The target is a helix-turn-helix domain-containing protein from Orbaceae, possibly just one domain of it.

Target sequence: MINDESNISRLITMSELQEMTQLCRNTLMSLADKGEFHVYKLGKRRIAFKLEEIEDWLTRCKVKLS

Starting binder: PPFSKEEEERLLREFRRMLRKLSLKELIEMLDFIDPFEPPLPPYEVAEKAAEELRKRGYKKAAEVLEEFRKNYSEEKWKIFVQALMQVIVAKQ

Backbone model:
């Protein structure tokens, strides 16, 4: 497979994640601490999340409601 | 005139190729240059400063890619380059 670069999961910021979920920073960090998705540190002050992991987490939430 | 999609993809491939040769520390430092938290300049001028800083630090080929990209800068397309850098950093962790 030669399309590895196109398959790399998109990264999103804390601000984007808050907008997607309508959850505050503390709640999102608590969910990550519990293992629902990972926080990726990109230096001293910058964090990111893998969109794929967030979408997987949201899918698990929707299955429980359906 | 805007870059063609093919030219943009070429620049992005060259950027990623050069990034993979750098250490994690160098990549994180580069991220702080090209996407600073509190930019001292308007967004489209940040690319010029980033290329200058890359040259000063010896990252000549990466600077050349950014200089070529700056000829047809857009904030949306600049974020694609920032995303590529972040992806390489995450992949190395």
């Amino acid at each position: 497979m030669i399309n590895d670069e196109s398959n790399i999961s998109r990264l999103i910021t804390m601000s984007e994640l808050q907008e997607m979920t309508q959850l505050c920073r503390n709640t999102l960090m608590s969910l990550a601490d519990k293992g629902e998705f990972h926080v990726y540190k990109l230096g001293k002050r910058r964090i990111a999340f893998k969109l794929e992991e967030i979408e997987d987490w949201l899918t698990r939430c929707k299955v429980k409601l359906s | 005139p805007p870059f063609s999609k093919e030219e943009e993809e070429r620049l992005l491939r060259e950027f990623r190729r050069m990034l993979r040769k750098l250490s994690l520390k160098e990549l994180i430092e580069m991220l702080d240059f090209i996407d600073p938290f509190e930019p001292p300049l308007p967004p489209y001028e940040v690319a010029e400063k980033a290329a200058e800083e890359l040259r000063k630090r010896g990252y000549k080929k990466a600077a050349e890619v950014l200089e070529e990209f700056r000829k047809n800068y857009s904030e949306e397309k600049w974020k694609i380059f920032v995303q590529a850098l972040m992806q390489v950093i995450v992949a190395k962790q």

All structures and binding changes described here are computed predictions, not laboratory measurements.

## Round 1: I28H/Q83L

The model predicts that I28H/Q83L weakens the interface relative to the template, meaning the best design so far, here the starting binder.

In binder helix 2, H28 keeps isoleucine's contact with target G43, hydrogen-bonds to its backbone and also reaches L42. In helix 5, Q83 lies against target R10 and L11 and hydrogen-bonds to the L11 backbone, whereas L83 makes no lasting contact. Binder D32 also loses its salt bridge to target R46. Losing the glutamine may outweigh what histidine adds, and neither swap is kept.

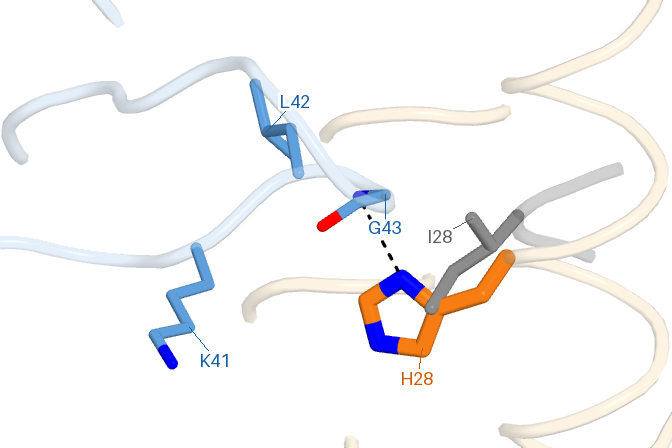
I28H beside target K41, L42 and G43, with the old side chain in gray, the new one in orange and target residues in blue. Dashes in these pictures mark polar contacts in a single prediction; the discussion ignores those that don't recur across predictions.

## Round 2: L31W/Q93E

Note that L31W/Q93E is expected to leave the complex about as stable as before.

Like the leucine in helix 2, W31 rests on target L42 and R46, and it adds a hydrogen bond to the L42 backbone. At the binder's C-terminus, E93 gives up glutamine's hydrogen bond to the target K41 backbone. Salt bridges rearrange too: binder D32 releases target R46, while binder E38 and D35 pair with target R46 and R45, respectively. Gains and losses may cancel, and the template stays.

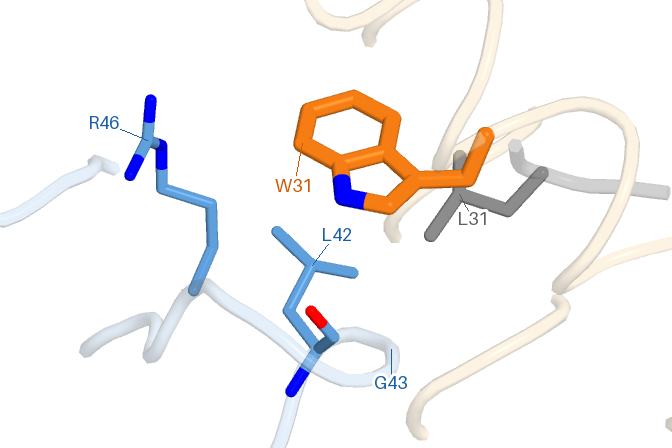
L31W with target L42, G43 and R46.

## Round 3: Q83D

Introduced into the template, Q83D produces a large loss in predicted binding.

The complex can no longer be placed reliably, and this time a single swap is responsible. Glutamine's amide can donate a hydrogen bond, while aspartate is shorter and normally only accepts them. It probably cannot reproduce the bond to the target L11 backbone, and having target R10 nearby does not rescue it. Q83 stays.

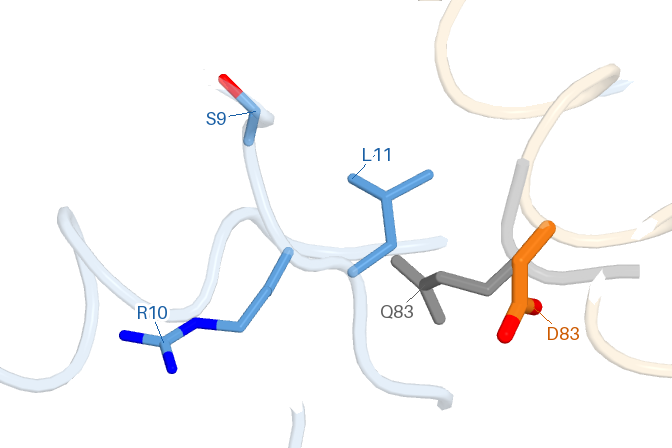
Q83D with target S9, R10 and L11.

## Round 4: R16M/Q83V

R16M/Q83V, within the binding region, is predicted to disfavor binding.

In helix 1, R16 only grazes target E5, and M16 settles against target I8. V83, however, holds none of glutamine's contacts with target R10 and L11. The binder shifts, and its D32 loses the salt bridge to target R46. A new hydrophobic contact apparently does not make up for these losses, so both swaps are dropped.

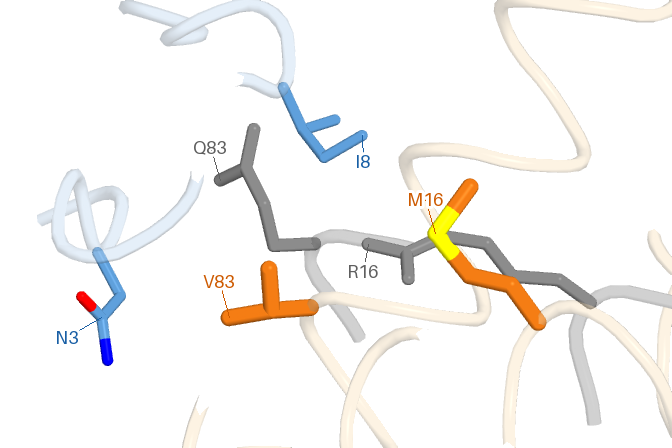
Q83V and R16M with target N3 and I8, the old binder overlaid on the new pose.

## Round 5: R20Y/Q83F

With R20Y/Q83F, the design is predicted to be a poorer binder than the template.

Tyrosine removes the charge behind R20's salt bridge from helix 1 to target E5, and phenylalanine has no side-chain group to bond with the target L11 backbone. The variant's position on the target is uncertain, so we cannot say what either ring touches or which costs more. The template is unchanged.

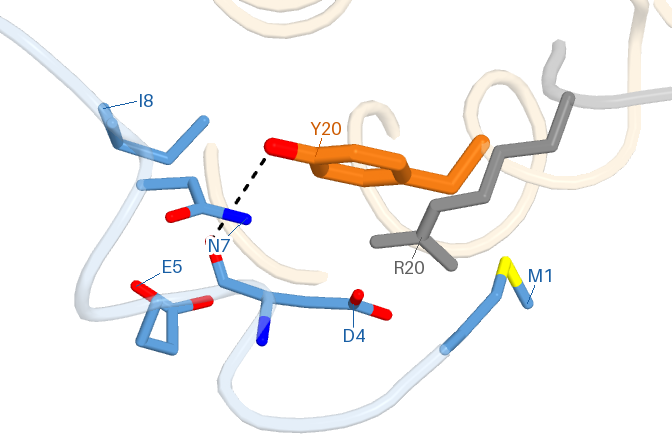
R20Y with target M1, D4, E5, N7 and I8.

## Round 6: L31D/I89R

Compared with the template, the L31D/I89R variant is predicted to bind far worse.

Binder L31 and I89 meet target L42 from helices 2 and 5. Both swaps put a charge where a hydrocarbon side chain covers this leucine, and burying charges is costly. That explanation is an inference, since no dependable arrangement of the complex emerges. Neither swap is kept.

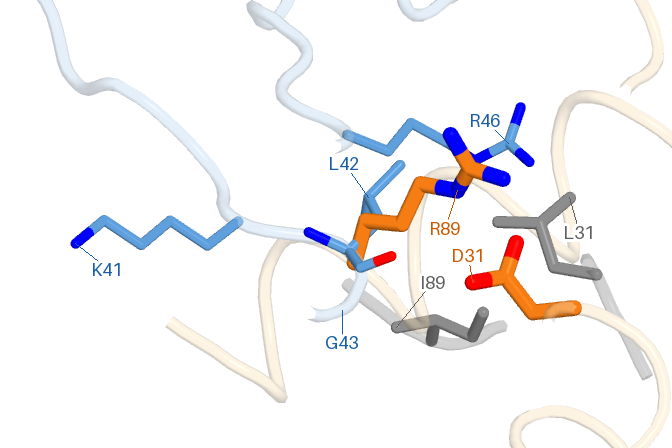
I89R and L31D overlaid on the earlier design's pose, with target K41, L42, G43 and R46.

## Round 7: M86G/Q93L

The model predicts that M86G/Q93L greatly weakens the interface.

In helix 5, M86 spans target L11 and L42. Glycine removes that side chain and tends to destabilize helices, while L93 lacks an amide for bonding to the target K41 backbone. Either could contribute, and the binder's placement is too uncertain to show more. We keep the template.

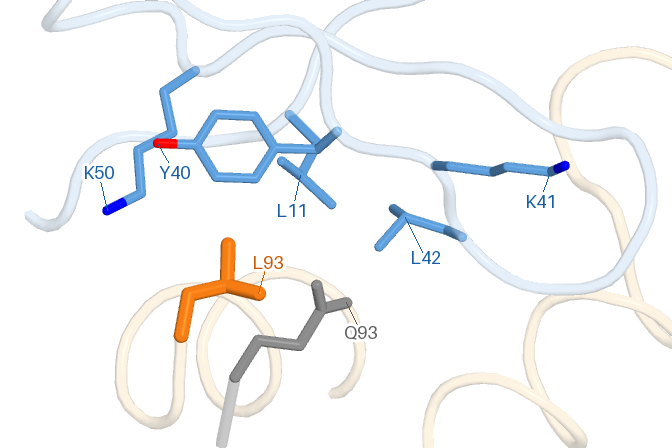
Q93L with target L11, Y40, K41, L42 and K50.

## Round 8: L31Y/Q93W

L31Y/Q93W is expected to weaken the complex severely.

Aromatic rings replace the leucine beside target L42 and R46 and the glutamine bonded to target K41, and the model finds no convincing fit. Bulk at binder position 31 is an incomplete explanation, because the larger tryptophan is accommodated in round 2. The cause could be tyrosine's particular geometry, W93 or the combination. Both are dropped.

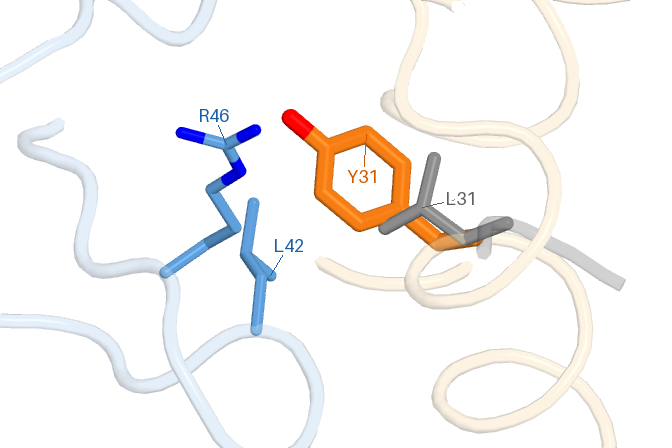
L31Y with target L42 and R46.

## Round 9: D35L/Q87V

Placed in the template, D35L/Q87V produces a loss in predicted binding.

In helix 2, D35 holds target R46 through a salt bridge and a backbone hydrogen bond, whereas L35 simply lies against target T13 and R46. In helix 5, V87 keeps glutamine's contacts with target I8 and L11 but loses its hydrogen bond to the S9 backbone. The binder shifts. Nonpolar contact seems a poor exchange for these polar links, and the template stays.

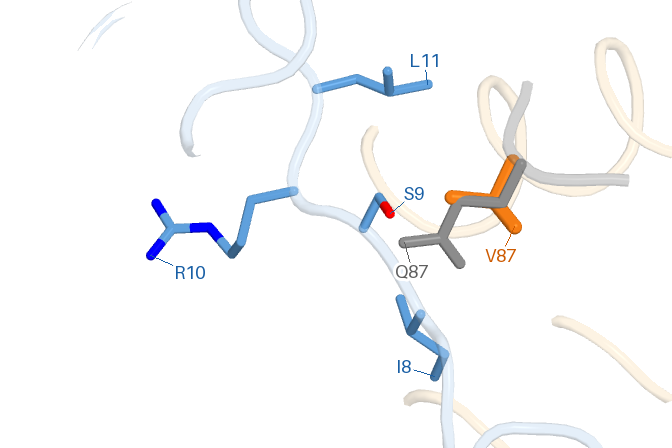
Q87V with target I8, S9, R10 and L11.

## Round 10: I28E/L31V

I28E/L31V, within the binding region, is predicted to favor binding.

E28 lies against target G43 as isoleucine does, while the smaller V31 only brushes target L42 and G43. Binder D32 leaves its salt bridge with target R46, settles on G43 and K44, and hydrogen-bonds to the K44 backbone.

Helix 2 may sit better against this basic target loop with more negative charge and less bulk. Still, the D32 bond to target K44 also appears in rounds 1 and 2 without a gain, and neither swap is tested alone. The pair enters the template.

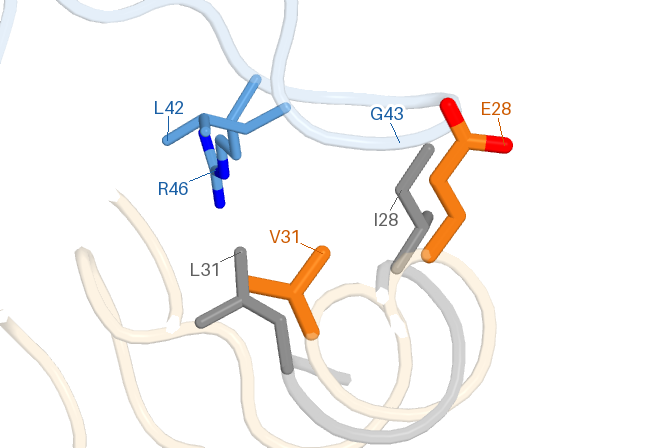
L31V and I28E with target L42, G43 and R46.

## Round 11: D32Y/Q87L

D32Y/Q87L is predicted to make a much poorer binder than the new template.

Tyrosine replaces the small acid fitted against target G43 and K44. Leucine replaces a glutamine that, in this template, rests on target I8 and L11. The docking becomes unreliable, perhaps because the ring disrupts the fit to the loop, though L87 may share the blame. Neither is kept.

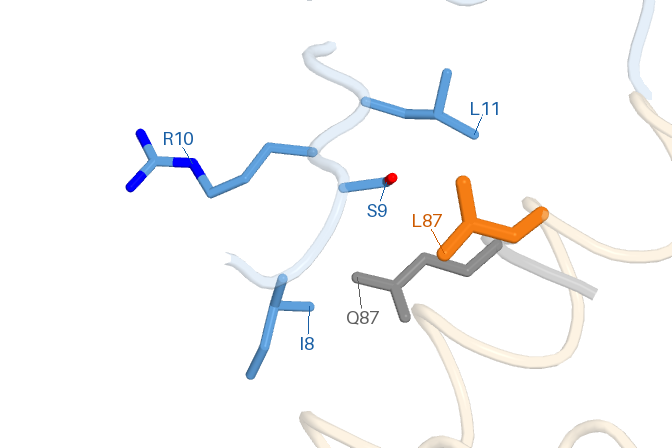
Q87L with target I8, S9, R10 and L11.

## Round 12: M18L/V82E

Set against the template, the M18L/V82E variant is predicted to bind better.

Neither position 18 in binder helix 1 nor position 82 in helix 5 touches the target consistently, before or after, so contacts do not explain the gain. Altered packing within the binder or longer-range attraction to the target's basic residues are possibilities. Both swaps are carried forward.

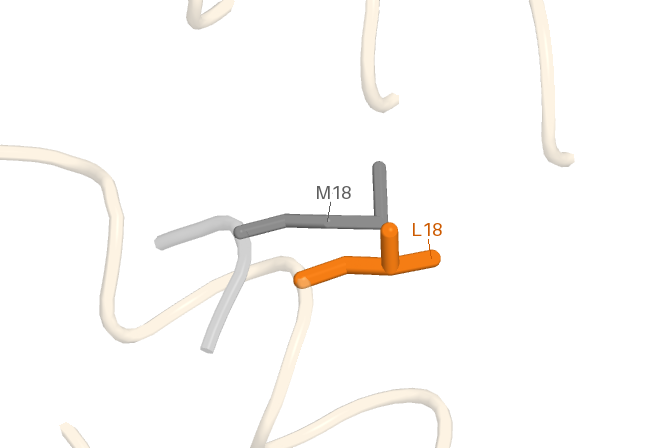
M18L, with no target residue close enough to be drawn.

## Round 13: M86Y/Q93D

The model predicts that M86Y/Q93D sharply weakens the interface.

Y86 still contacts target L11 and L42, while D93 loses the bond to the K41 backbone and makes no stable contact. That bond is also lost in round 2 at no net cost, so it may not be the whole story. A rigid ring may fit the two leucines less well than flexible methionine does. The template stays.

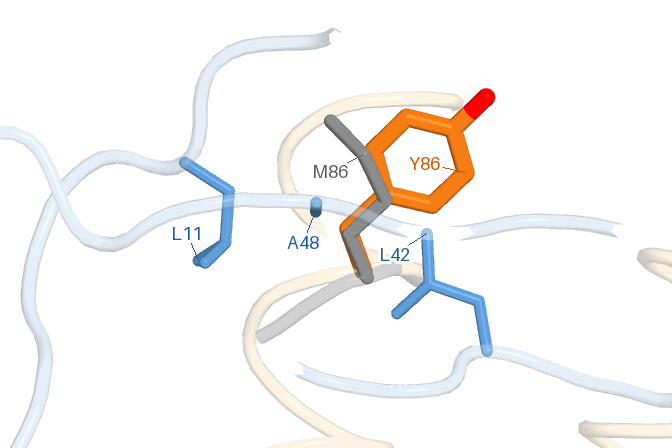
M86Y with target L11, L42 and A48.

## Round 14: D32K/D35E

D32K/D35E is expected to leave the complex much weaker.

K32 loses aspartate's hold on target G43 and K44, plausibly because a positive charge is unwelcome beside target K44, R45 and R46. E35 contacts target R45 and R46 and makes a backbone hydrogen bond with R45, but the R46 salt bridge is gone. Keeping a charge does not guarantee keeping its geometry. Both aspartates are retained.

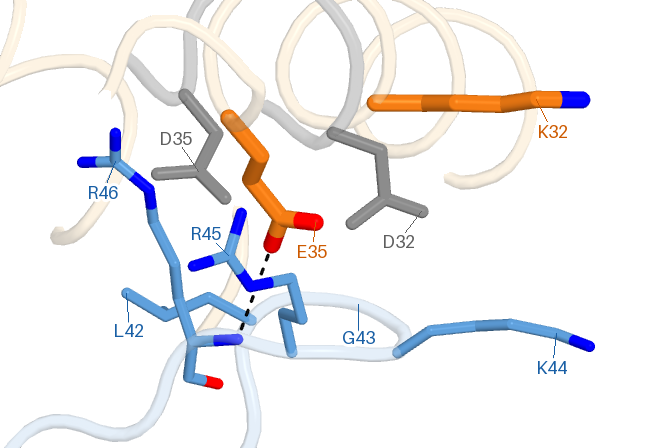
D35E and D32K with target L42, G43, K44, R45 and R46.

## Round 15: R16Q/F37A

Introduced into the template, R16Q/F37A lowers predicted binding.

In this template, R16 forms a salt bridge with target E5 and lies against I8, whereas Q16 only skims I8. In helix 2, A37 loses phenylalanine's contact with target R45. Two more salt bridges vanish, binder E8 to target R10 and binder R20 to target E5, suggesting that helix 1's charged contacts support one another. Both swaps are dropped.

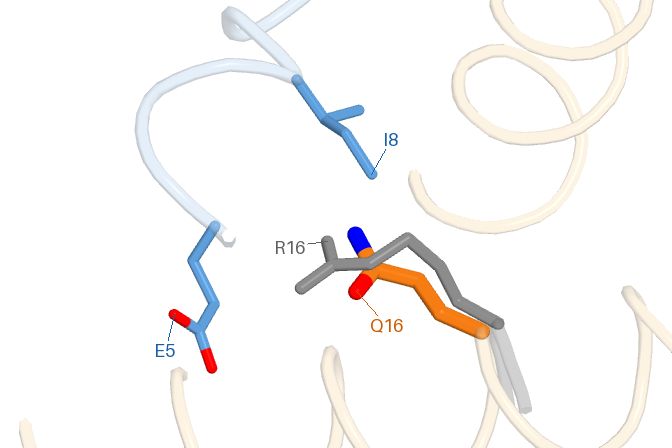
R16Q with target E5 and I8.

## Round 16: R16L/Q93R

Within the binding region, R16L/Q93R is predicted to disfavor binding strongly.

R93 keeps the hydrogen bond to the target K41 backbone and adds packing there, but L16 has no lasting target contact. The same two neighboring salt bridges disappear as in round 15, along with binder R13's contact with target E5. This points toward a loosened helix 1, although another positive charge near target K41 could also hurt. The template stays.

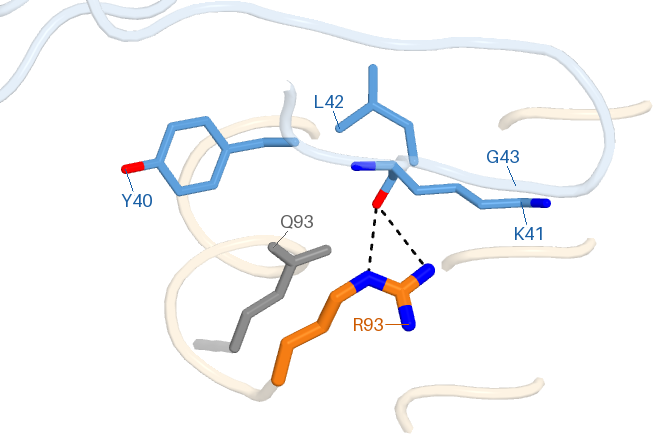
Q93R with target Y40, K41, L42 and G43.

## Round 17: Q83L/Q87N

Q83L/Q87N is predicted to give a far poorer binder than the template.

L83 loses the bond to the target L11 backbone and only brushes I8 and S9. N87 hydrogen-bonds to the target S9 backbone in place of glutamine's packing on I8. The binder moves, picking up some hydrophobic contacts, but its R13, R16 and R20 all lose their hold on target E5. Q83 may help set the position of the whole binder. Both glutamines stay.

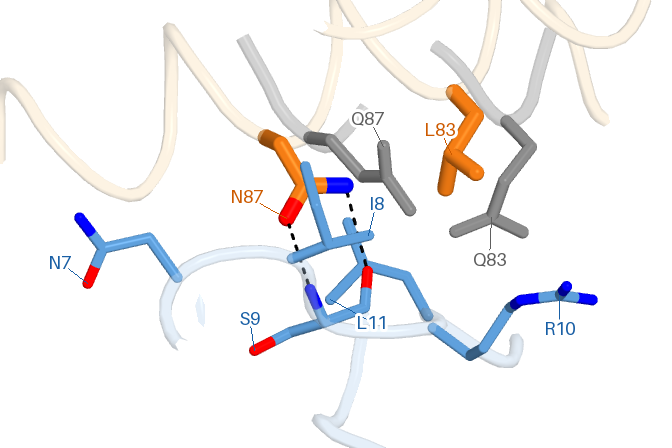
Q87N and Q83L with target N7, I8, S9, R10 and L11.

## Round 18: D32Q/Q83V

Weighed against the template, the D32Q/Q83V variant is predicted to bind much worse.

Q32 just reaches target K44, without aspartate's hydrogen bond, and V83 is out of steady contact with the target. Binder E82 gains a salt bridge to target R46, but binder E8 loses its own to target R10. Giving up two bonds to the target backbone probably outweighs the gain, and neither swap is kept.

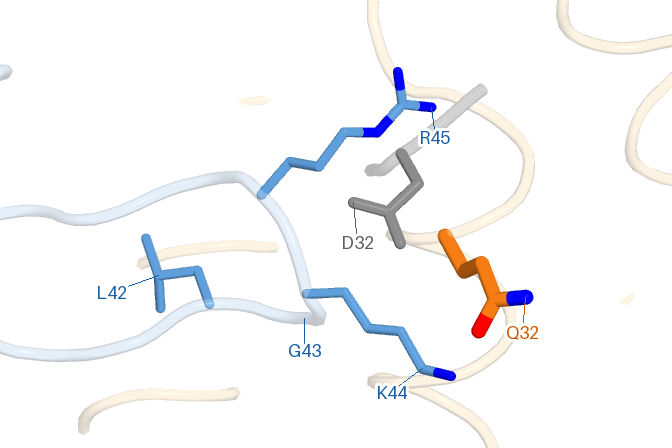
D32Q with target L42, G43, K44 and R45.

## Round 19: P36E

The model predicts that P36E strengthens the interface.

In helix 2, proline only grazes target R46, and glutamate only grazes R45. The clearer changes lie elsewhere: binder E82 forms a salt bridge with target R46 and binder M86 packs against that arginine, while binder V31 leaves target L42. This swap is made alone, so it earns the credit, but its effect looks indirect. Removing proline may relax the backbone, and the added negative charge may suit the nearby arginines. P36E joins the template.

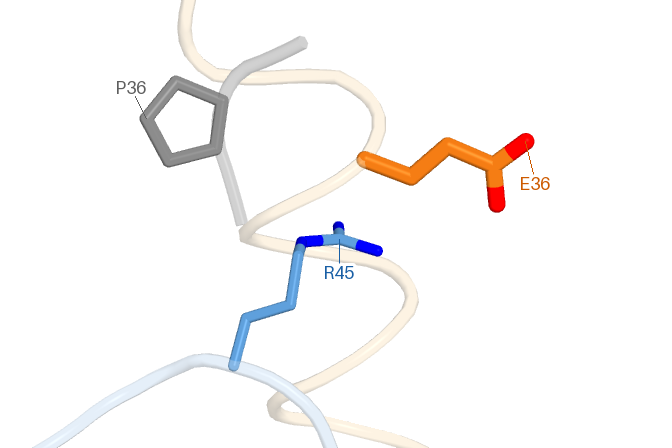
P36E with target R45, the old binder overlaid on the new pose.

## The final design

The best design carries M18L/I28E/L31V/P36E/V82E. It is predicted to bind far better than the starting binder, with a confidently modelled interface.

Final sequence: PPFSKEEEERLLREFRRLLRKLSLKELEEMVDFIDEFEPPLPPYEVAEKAAEELRKRGYKKAAEVLEEFRKNYSEEKWKIFEQALMQVIVAKQ

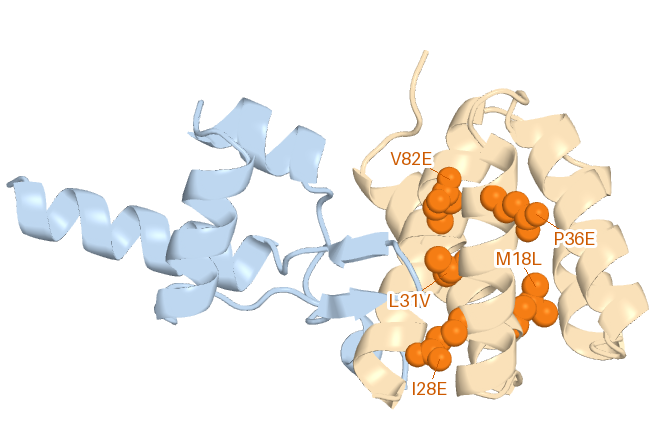
The whole final complex, with the target in pale blue, the binder in pale orange and side chains that differ from the start as orange spheres.

## What this target wants

The predictions favor a binder whose helix 5 combines hydrophobic packing with hydrogen bonds to the target backbone. Glutamine at binder position 83 has the strongest support: it bonds to the target L11 backbone, and every variant replacing it is predicted to bind worse. Binder M86, Q87, I89 and V90 together cover target I8, L11, Y40 and L42. Terminal Q93 bonds to the target K41 backbone, although glutamate is tolerated there alongside L31W.

Facing the target's basic stretch from K44 to R46, the predictions favor acidic side chains. Binder D32 bonds to the K44 backbone, D35 and E82 pair with R46, and E28 and E36 add negative charge nearby, with a small hydrophobic V31 among them. Target E5 calls for the opposite charge, supplied by binder R16 and R20, while binder E8 pairs with target R10.

The predictions argue against replacing binder Q83, neutralizing those helix 1 arginines, changing aspartates 32 and 35, putting glycine or tyrosine at position 86, or placing charges at positions 31 and 89 beside target L42. Apart from Q83D, these warnings come from paired swaps, so the cost of each individual change remains uncertain.